# Redesigning a nanobody against GrlR

The target was GrlR, a type III secretion system negative regulator from an unclassified Bosea.

Target sequence: MSVQAGTYRASFMTPLGAGTGVIVIQEGKARGGDSAMMYVGTYEEDDSSISAILTVTRHSNTPGIQSVFGVDNITAQFRGQVNGSLIELRGSSPQAPGIEMRATLTRLAD

Starting nanobody: QVQLVESGGGLVQAEGSLRLSCLVSGDISILHIMGWYRQAPGKQREFVARIESDGITYYADSVRGRFTISKDNSKKTLYLQMGSLQPEDTAVYYCRLLDIGIYWGQGTQVTVSS

Structure prediction before any mutation:
Amino acid sequence: MSVQAGTYRASFMTPLGAGTGVIVIQEGKARGGDSAMMYVGTYEEDDSSISAILTVTRHSNTPGIQSVFGVDNITAQFRGQVNGSLIELRGSSPQAPGIEMRATLTRLAD
Amino acid sequence: QVQLVESGGGLVQAEGSLRLSCLVSGDISILHIMGWYRQAPGKQREFVARIESDGITYYADSVRGRFTISKDNSKKTLYLQMGSLQPEDTAVYYCRLLDIGIYWGQGTQVTVSS
Repeated sequence: MSVQAGTYRASFMTPLGAGTGVIVIQEGKARGGDSAMMYVGTYEEDDSSISAILTVTRHSNTPGIQSVFGVDNITAQFRGQVNGSLIELRGSSPQAPGIEMRATLTRLAD
Repeated sequence: QVQLVESGGGLVQAEGSLRLSCLVSGDISILHIMGWYRQAPGKQREFVARIESDGITYYADSVRGRFTISKDNSKKTLYLQMGSLQPEDTAVYYCRLLDIGIYWGQGTQVTVSS
């Protein structure tokens, strides 16, 4: 297994905005969130490649906070590369066509 | 409940071919990742190939050019076409599906005689 299990800071952006959150990854499962959204999903890796499926669901109605996909309650697919404690990803969803997210995960703990 | 059932394994001579199938039952997300893993005796389970919802494929270096992963969405079936088989390909082959959950089949034995 090449990706390190642990707690990661997620930095992400789309044309609609940017944000940060925390995500725990372990044993093919991913769980995390930010001030408004919860992340739940799975991932698979090959050598230095990683693919993931995540749902992003609003957990709080915070005034002024908009999903960077522009849609609450979305399922997205991510692809990217693992480089030690750094994971670089691109994500998209048929529920937000034409919007691509770029994300960087940096290992903080565990 | 999602279920995965592999078939197509068996005994084959070196340089031979086999085609594995994995039938999926149950409701799965429109976004999903399917793949094949294998485990030889005394070794860790290793990635073989995967295919994503949009058809993009990835292969382990050890099988690139010899194996082809594909799927038929109408039949809910994943395939692995294995060519130019070598004794090192001997393993139990497992089908795997990821959506928001992780699902494994029970495996099918592939044995390549030298």

All structures and binding effects described here were computed, and none was measured.

## The binder's loops along the target's strands

The first mutant changed the starting nanobody, the initial parent, from L to V at position 31, D to V at position 99 and I to V at position 100. Predicted binding was reduced. Binder L31 in CDR1 had nestled among target I53, T75, A76, Q77 and P94, and binder D99 in CDR3 had made a backbone hydrogen bond to target T42. Valine may have been too short at 31, but the mutant could not be placed reliably.

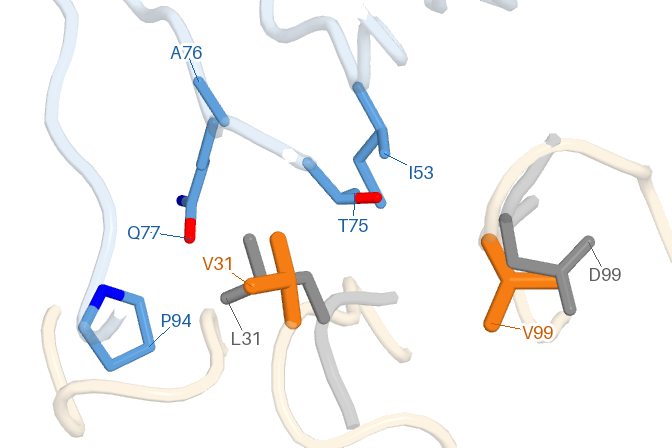
L to V at position 31 and D to V at position 99 with target I53, Q77 and P94 (old side chains gray, new orange, target blue). Throughout, dashed lines are the polar contacts of just the one model drawn; the text follows the consensus of the predictions, so the two can differ.

Combining S to N at position 29, I to H at position 33 and I to E at position 56 was predicted to destabilize the complex. Binder I33 had rested against target S51 and I53, which may suit a hydrocarbon better than a polar ring. The new contacts were uncertain.

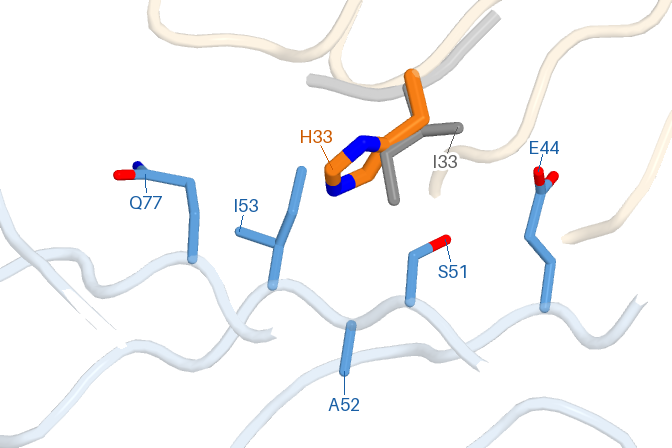
I to H at position 33, with target S51, A52 and I53.

With L to W at position 98 and G to S at position 101, predicted binding fell. Binder L98 had lain against target T42 and Y43, where tryptophan may have been too bulky, though no dependable structure showed this.

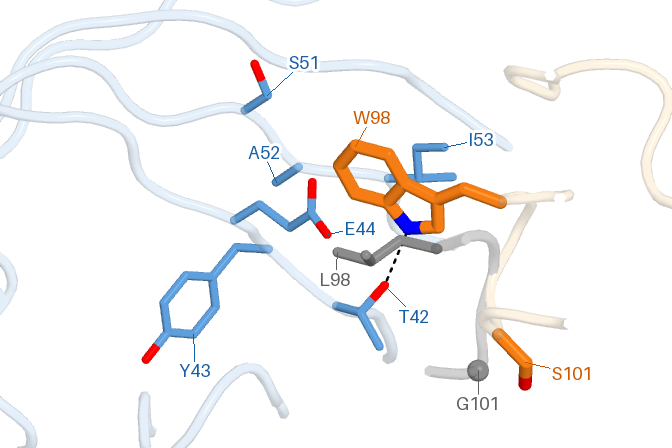
L to W at position 98 and G to S at position 101, with target T42, Y43 and E44.

A lone change, Y to E at position 58, reduced predicted binding and left the binding geometry unclear. This CDR2 tyrosine had only grazed target S49, S51 and R79, so its contacts hardly explained the loss. Offering the target's arginine an opposite charge was evidently not enough.

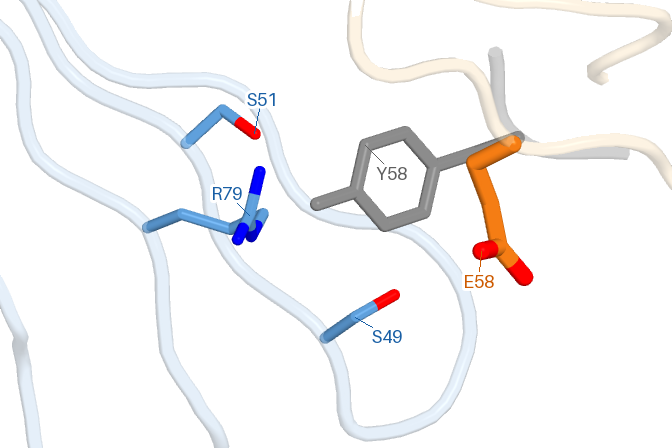
Y to E at position 58, near target S49, S51 and R79.

Next came S to R at position 29 and I to L at position 33, which lowered predicted binding. Leucine is as hydrophobic as isoleucine but branches differently, so shape may have mattered against target S51 and I53. Without a trustworthy model, the new arginine remained a suspect too.

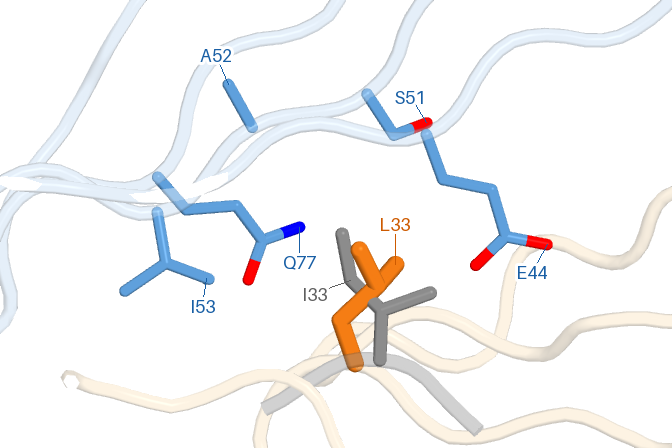
I to L at position 33, facing target S51 and I53.

I to L at position 33 returned with Y to D at position 58 and R to N at position 96, and the trio was predicted to destabilize the complex. No clear arrangement emerged. Losing binder R96, which had brushed target Y43 and E44, while adding aspartate made the binder more negative, perhaps unhelpfully for a site bearing several acids.

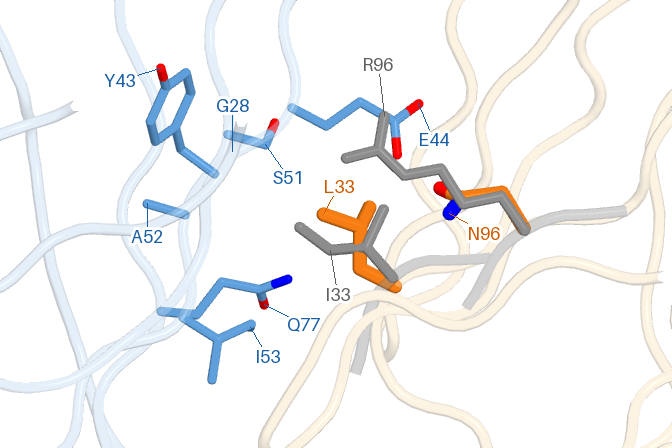
I to L at position 33 and R to N at position 96, overlaid on the parent's pose, with target Y43, E44 and I53.

Predicted binding also dropped for S to M at position 29 with D to R at position 99. The bond from binder D99 to target T42 involved backbone, but a long side chain could still have disturbed it. The mutant's own contacts were unresolved.

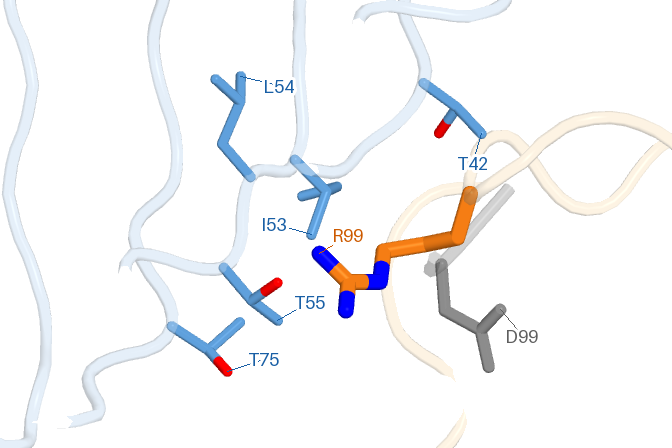
D to R at position 99, overlaid on the parent's pose, with target T42, I53 and T55.

The mutant carrying S to N at position 29, I to T at position 33 and Y to R at position 59 had reduced predicted binding and no settled orientation. Threonine keeps isoleucine's branching but offers less hydrophobic surface to target I53, one possible cause. The other two positions had made only glancing contacts.

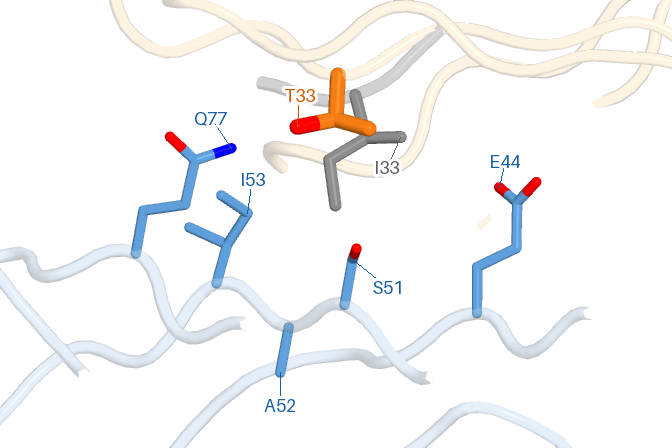
I to T at position 33, overlaid on the parent's pose, with target S51 and I53.

Together, I to P at position 33 and Y to N at position 58 were predicted to destabilize the complex. Proline restricts the backbone and may have distorted the stretch facing target S51 and I53, while position 58 again lost its ring. The modelled complex was too uncertain to separate these effects.

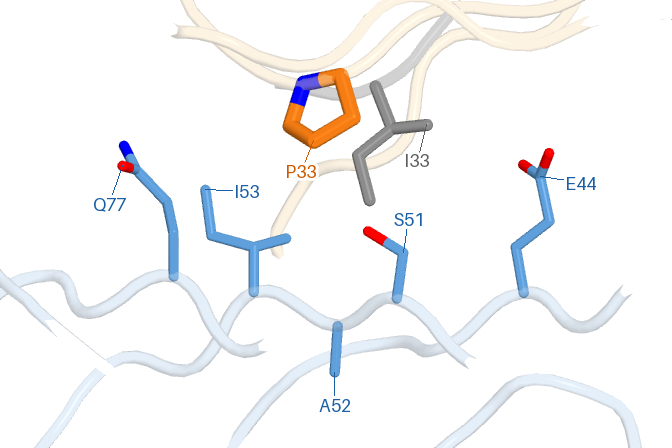
I to P at position 33, beside target S51, A52 and I53.

## Around target E44, S51 and R79

L to I at position 31, R to V at position 50 and I to R at position 56 reduced predicted binding. Binder R50 had leaned on target E44 and hydrogen-bonded to target S51, a bond valine's side chain cannot make. Binder R56 may also have repelled target R79, although its placement was unknown.

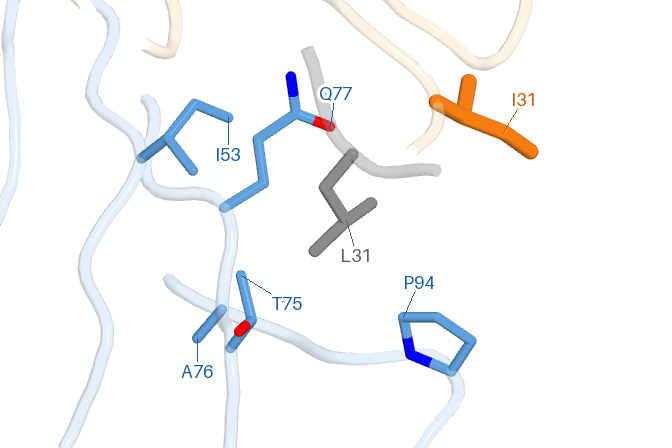
L to I at position 31, overlaid on the parent's pose, with target T75, Q77 and P94.

Pairing R to L at position 50 with I to L at position 102 likewise weakened predicted binding, leaving no reliable structure. The pair removed the arginine's hydrogen-bonding group and reshaped a side chain that had sat against target G28, K29 and T42. The starting nanobody was still the parent.

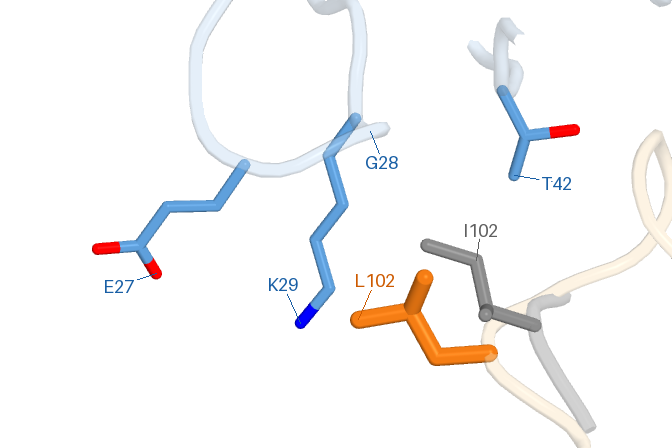
I to L at position 102, overlaid on the parent's pose, with target G28, K29 and T42.

E to D at position 52 and D to T at position 99 improved predicted binding, and this mutant became the parent. The shorter binder D52 kept the hydrogen bond to target S51 and the salt bridge to R79, but gave up a bond to Q77 and close packing with R79. Binder T99 preserved the backbone bond to target T42, and binder R50 gained a hydrogen bond to target S49. Either change could have been responsible.

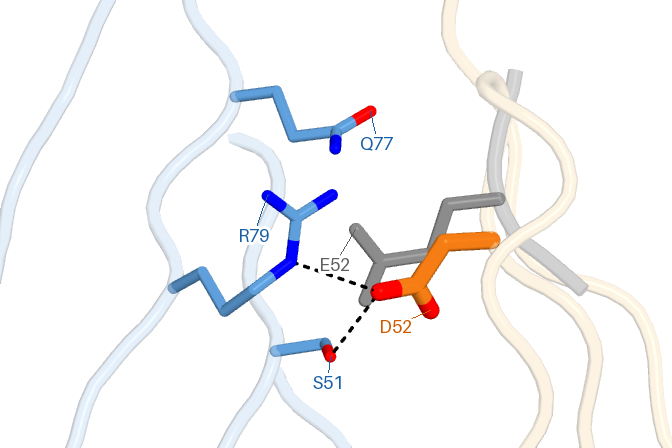
E to D at position 52, with target S51, Q77 and R79.

After Y to K at position 59, predicted binding was essentially unchanged, and the parent was kept. The tyrosine had no consistent target contact in this parent, and lysine merely skimmed target D46, apparently too loosely for the opposite charges to help.

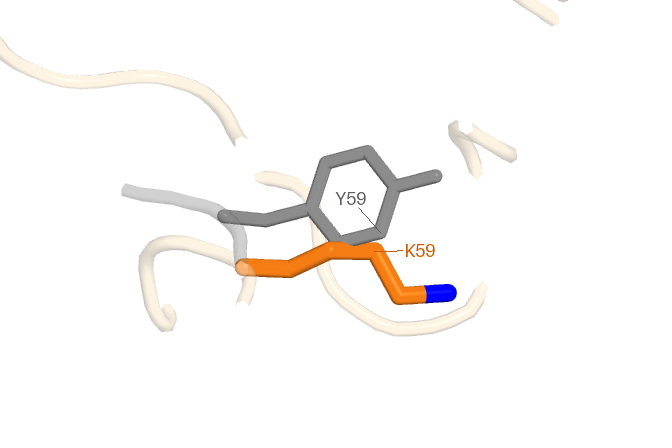
Y to K at position 59, with no target residue close enough to draw.

## The target's T42 strand and its surroundings

L to N at position 98 greatly improved predicted binding and was carried forward. Leucine had pressed against target T42, Y43 and E44, whereas asparagine hydrogen-bonded to T42 and the backbone of Y43. Binder R96 also bonded to that backbone, trading its salt bridge with target E44 for packing, and binder R50 lost its bond to target S49. A small amide can both donate and accept hydrogen bonds, which probably suited this strand's available polar groups better than a hydrophobic cover.

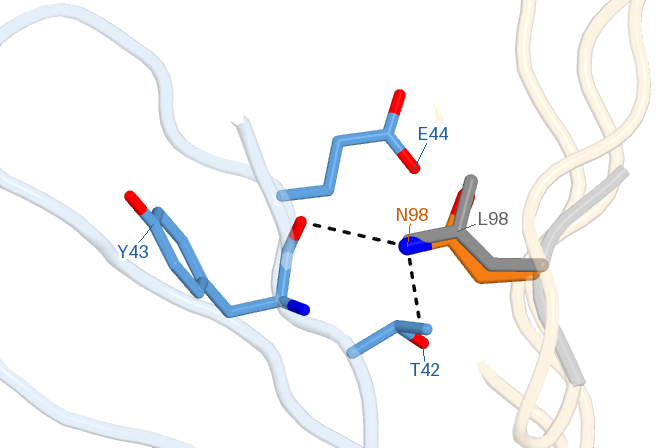
L to N at position 98, with target T42, Y43 and E44.

I to V at position 56, Y to W at position 58 and I to V at position 100 were predicted to stabilize the complex, giving a new parent. Binder Y58 had rested on target S49, but W58 lay against target R79, from which binder V56 largely withdrew. Binder V100 stayed in light contact around target T42 and T55. A broad aromatic ring pairs well with arginine, which may have outweighed losing binder L31's packing with target I53 and binder D52's bond to target S51, though no change was isolated.

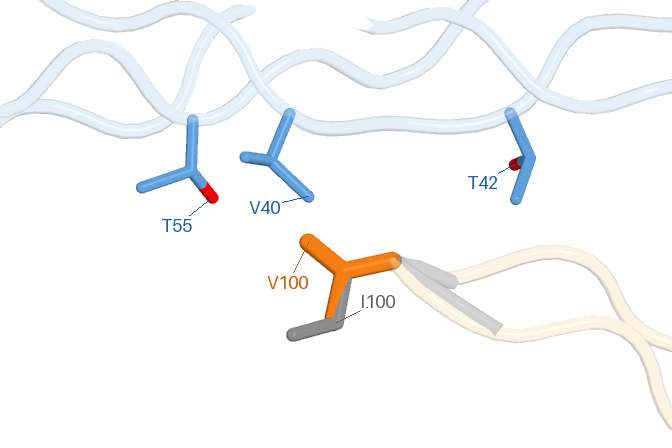
I to V at position 100, near target V40, T42 and T55.

With I to Y at position 102, predicted binding was sharply reduced. The side chain kept its contact with target T42 but shifted from G28 to K29. Binder N98 settled against target E44 and lost its bond to the target's Y43 backbone, suggesting that the larger ring upset the neighbouring polar fit.

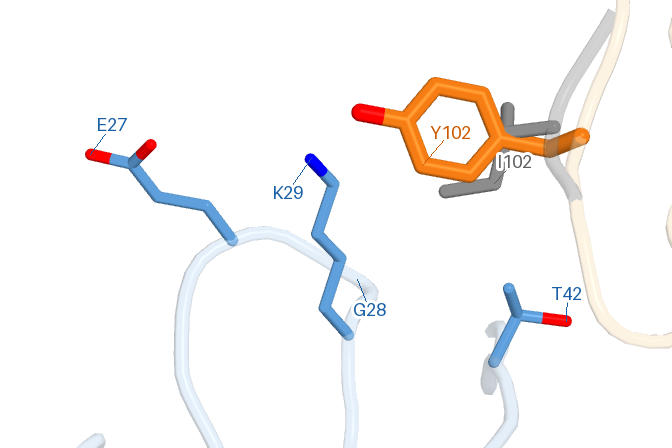
I to Y at position 102, with target G28, K29 and T42.

S to A at position 53 with V to H at position 100 was predicted to destabilize the complex severely, and no convincing placement was found. Binder S53 had only brushed target Q77. Histidine may have crowded target V40, T42 and T55, but the parent's faint contacts did not explain so large a loss.

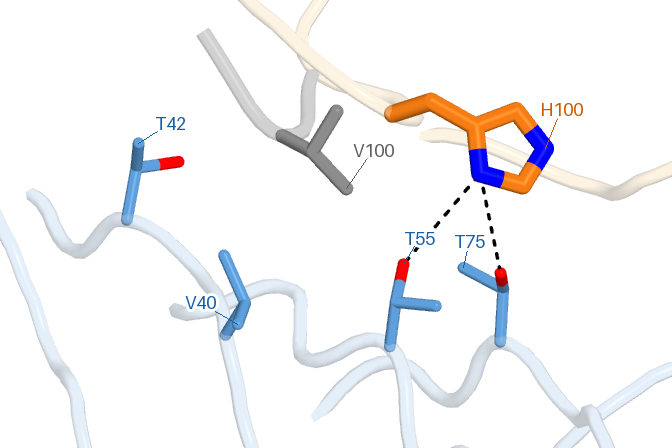
V to H at position 100, with target V40, T42 and T55.

## The CDR1 and CDR3 contacts

L to R at position 31, V to P at position 56 and T to N at position 99 greatly reduced predicted binding, so the parent stood. A long, charged side chain may have fitted poorly where binder L31 met target T75, A76, Q77 and P94, and proline may have strained CDR2. The resulting contacts could not be established.

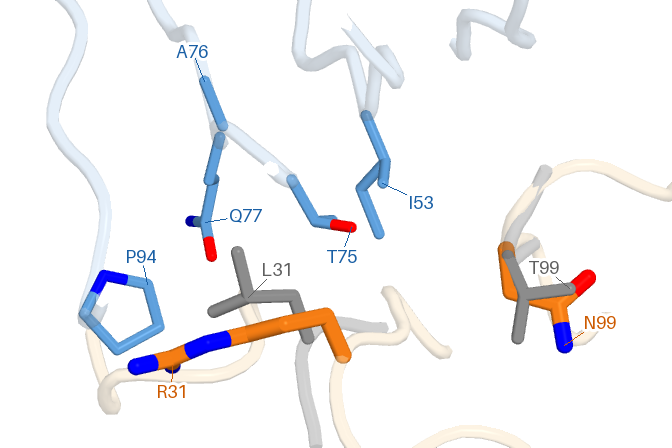
L to R at position 31 and T to N at position 99, with target T75, Q77 and P94.

For S to G at position 29 with G to D at position 101, predicted binding improved, and both changes were kept. Before and after, position 29 had no lasting target contact and position 101 only grazed target T42. Binder I30, however, came to rest on target P94. Glycine's flexibility may have allowed this, but the two changes were not tested apart.

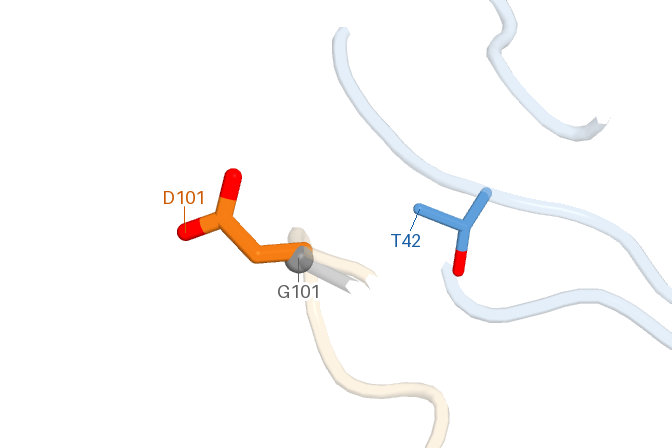
G to D at position 101, beside target T42.

## The whole interface

That mutant was the best design overall, with a confidently modelled interface and predicted binding greatly improved over the start. It carried the new residues G29, D52, V56, W58, N98, T99, V100 and D101.

Final nanobody: QVQLVESGGGLVQAEGSLRLSCLVSGDIGILHIMGWYRQAPGKQREFVARIDSDGVTWYADSVRGRFTISKDNSKKTLYLQMGSLQPEDTAVYYCRLNTVDIYWGQGTQVTVSS

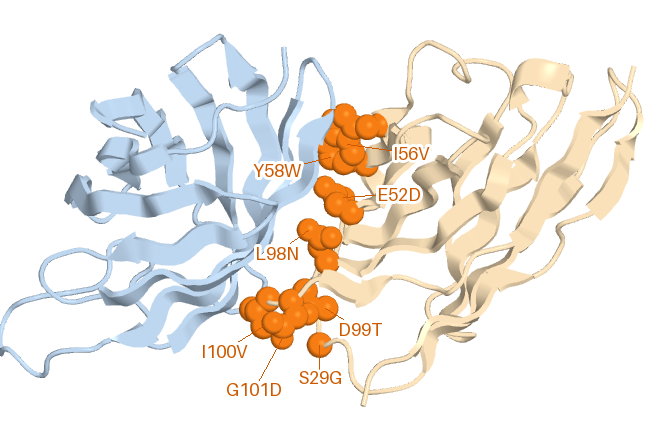
The final complex, with the target pale blue, the binder pale orange and side chains that differ from the start as orange spheres.

The predictions favored hydrogen bonding along target T42 and Y43, most clearly from a small amide at binder position 98, supported by binder R96 and T99. Around target R79, they favored acids at binder positions 52 and 54 and an aromatic ring at 58. Aliphatic side chains appeared to suit the flanking surfaces: binder I30 and L31 near target P94, binder I33 on target S51 to I53, binder V100 on target T55, and binder I102 on target G28 and T42. Binder Y37, F47 and R50 covered the target's acidic E44 and D46, with the arginine forming a salt bridge to D46.

The clearest things to avoid, each predicted from a single change, were tyrosine at binder position 102 and glutamate at 58. Replacing binder L31, I33 or R50, or placing larger side chains at 98 to 100, was also disfavored, although only ever in combination with other changes.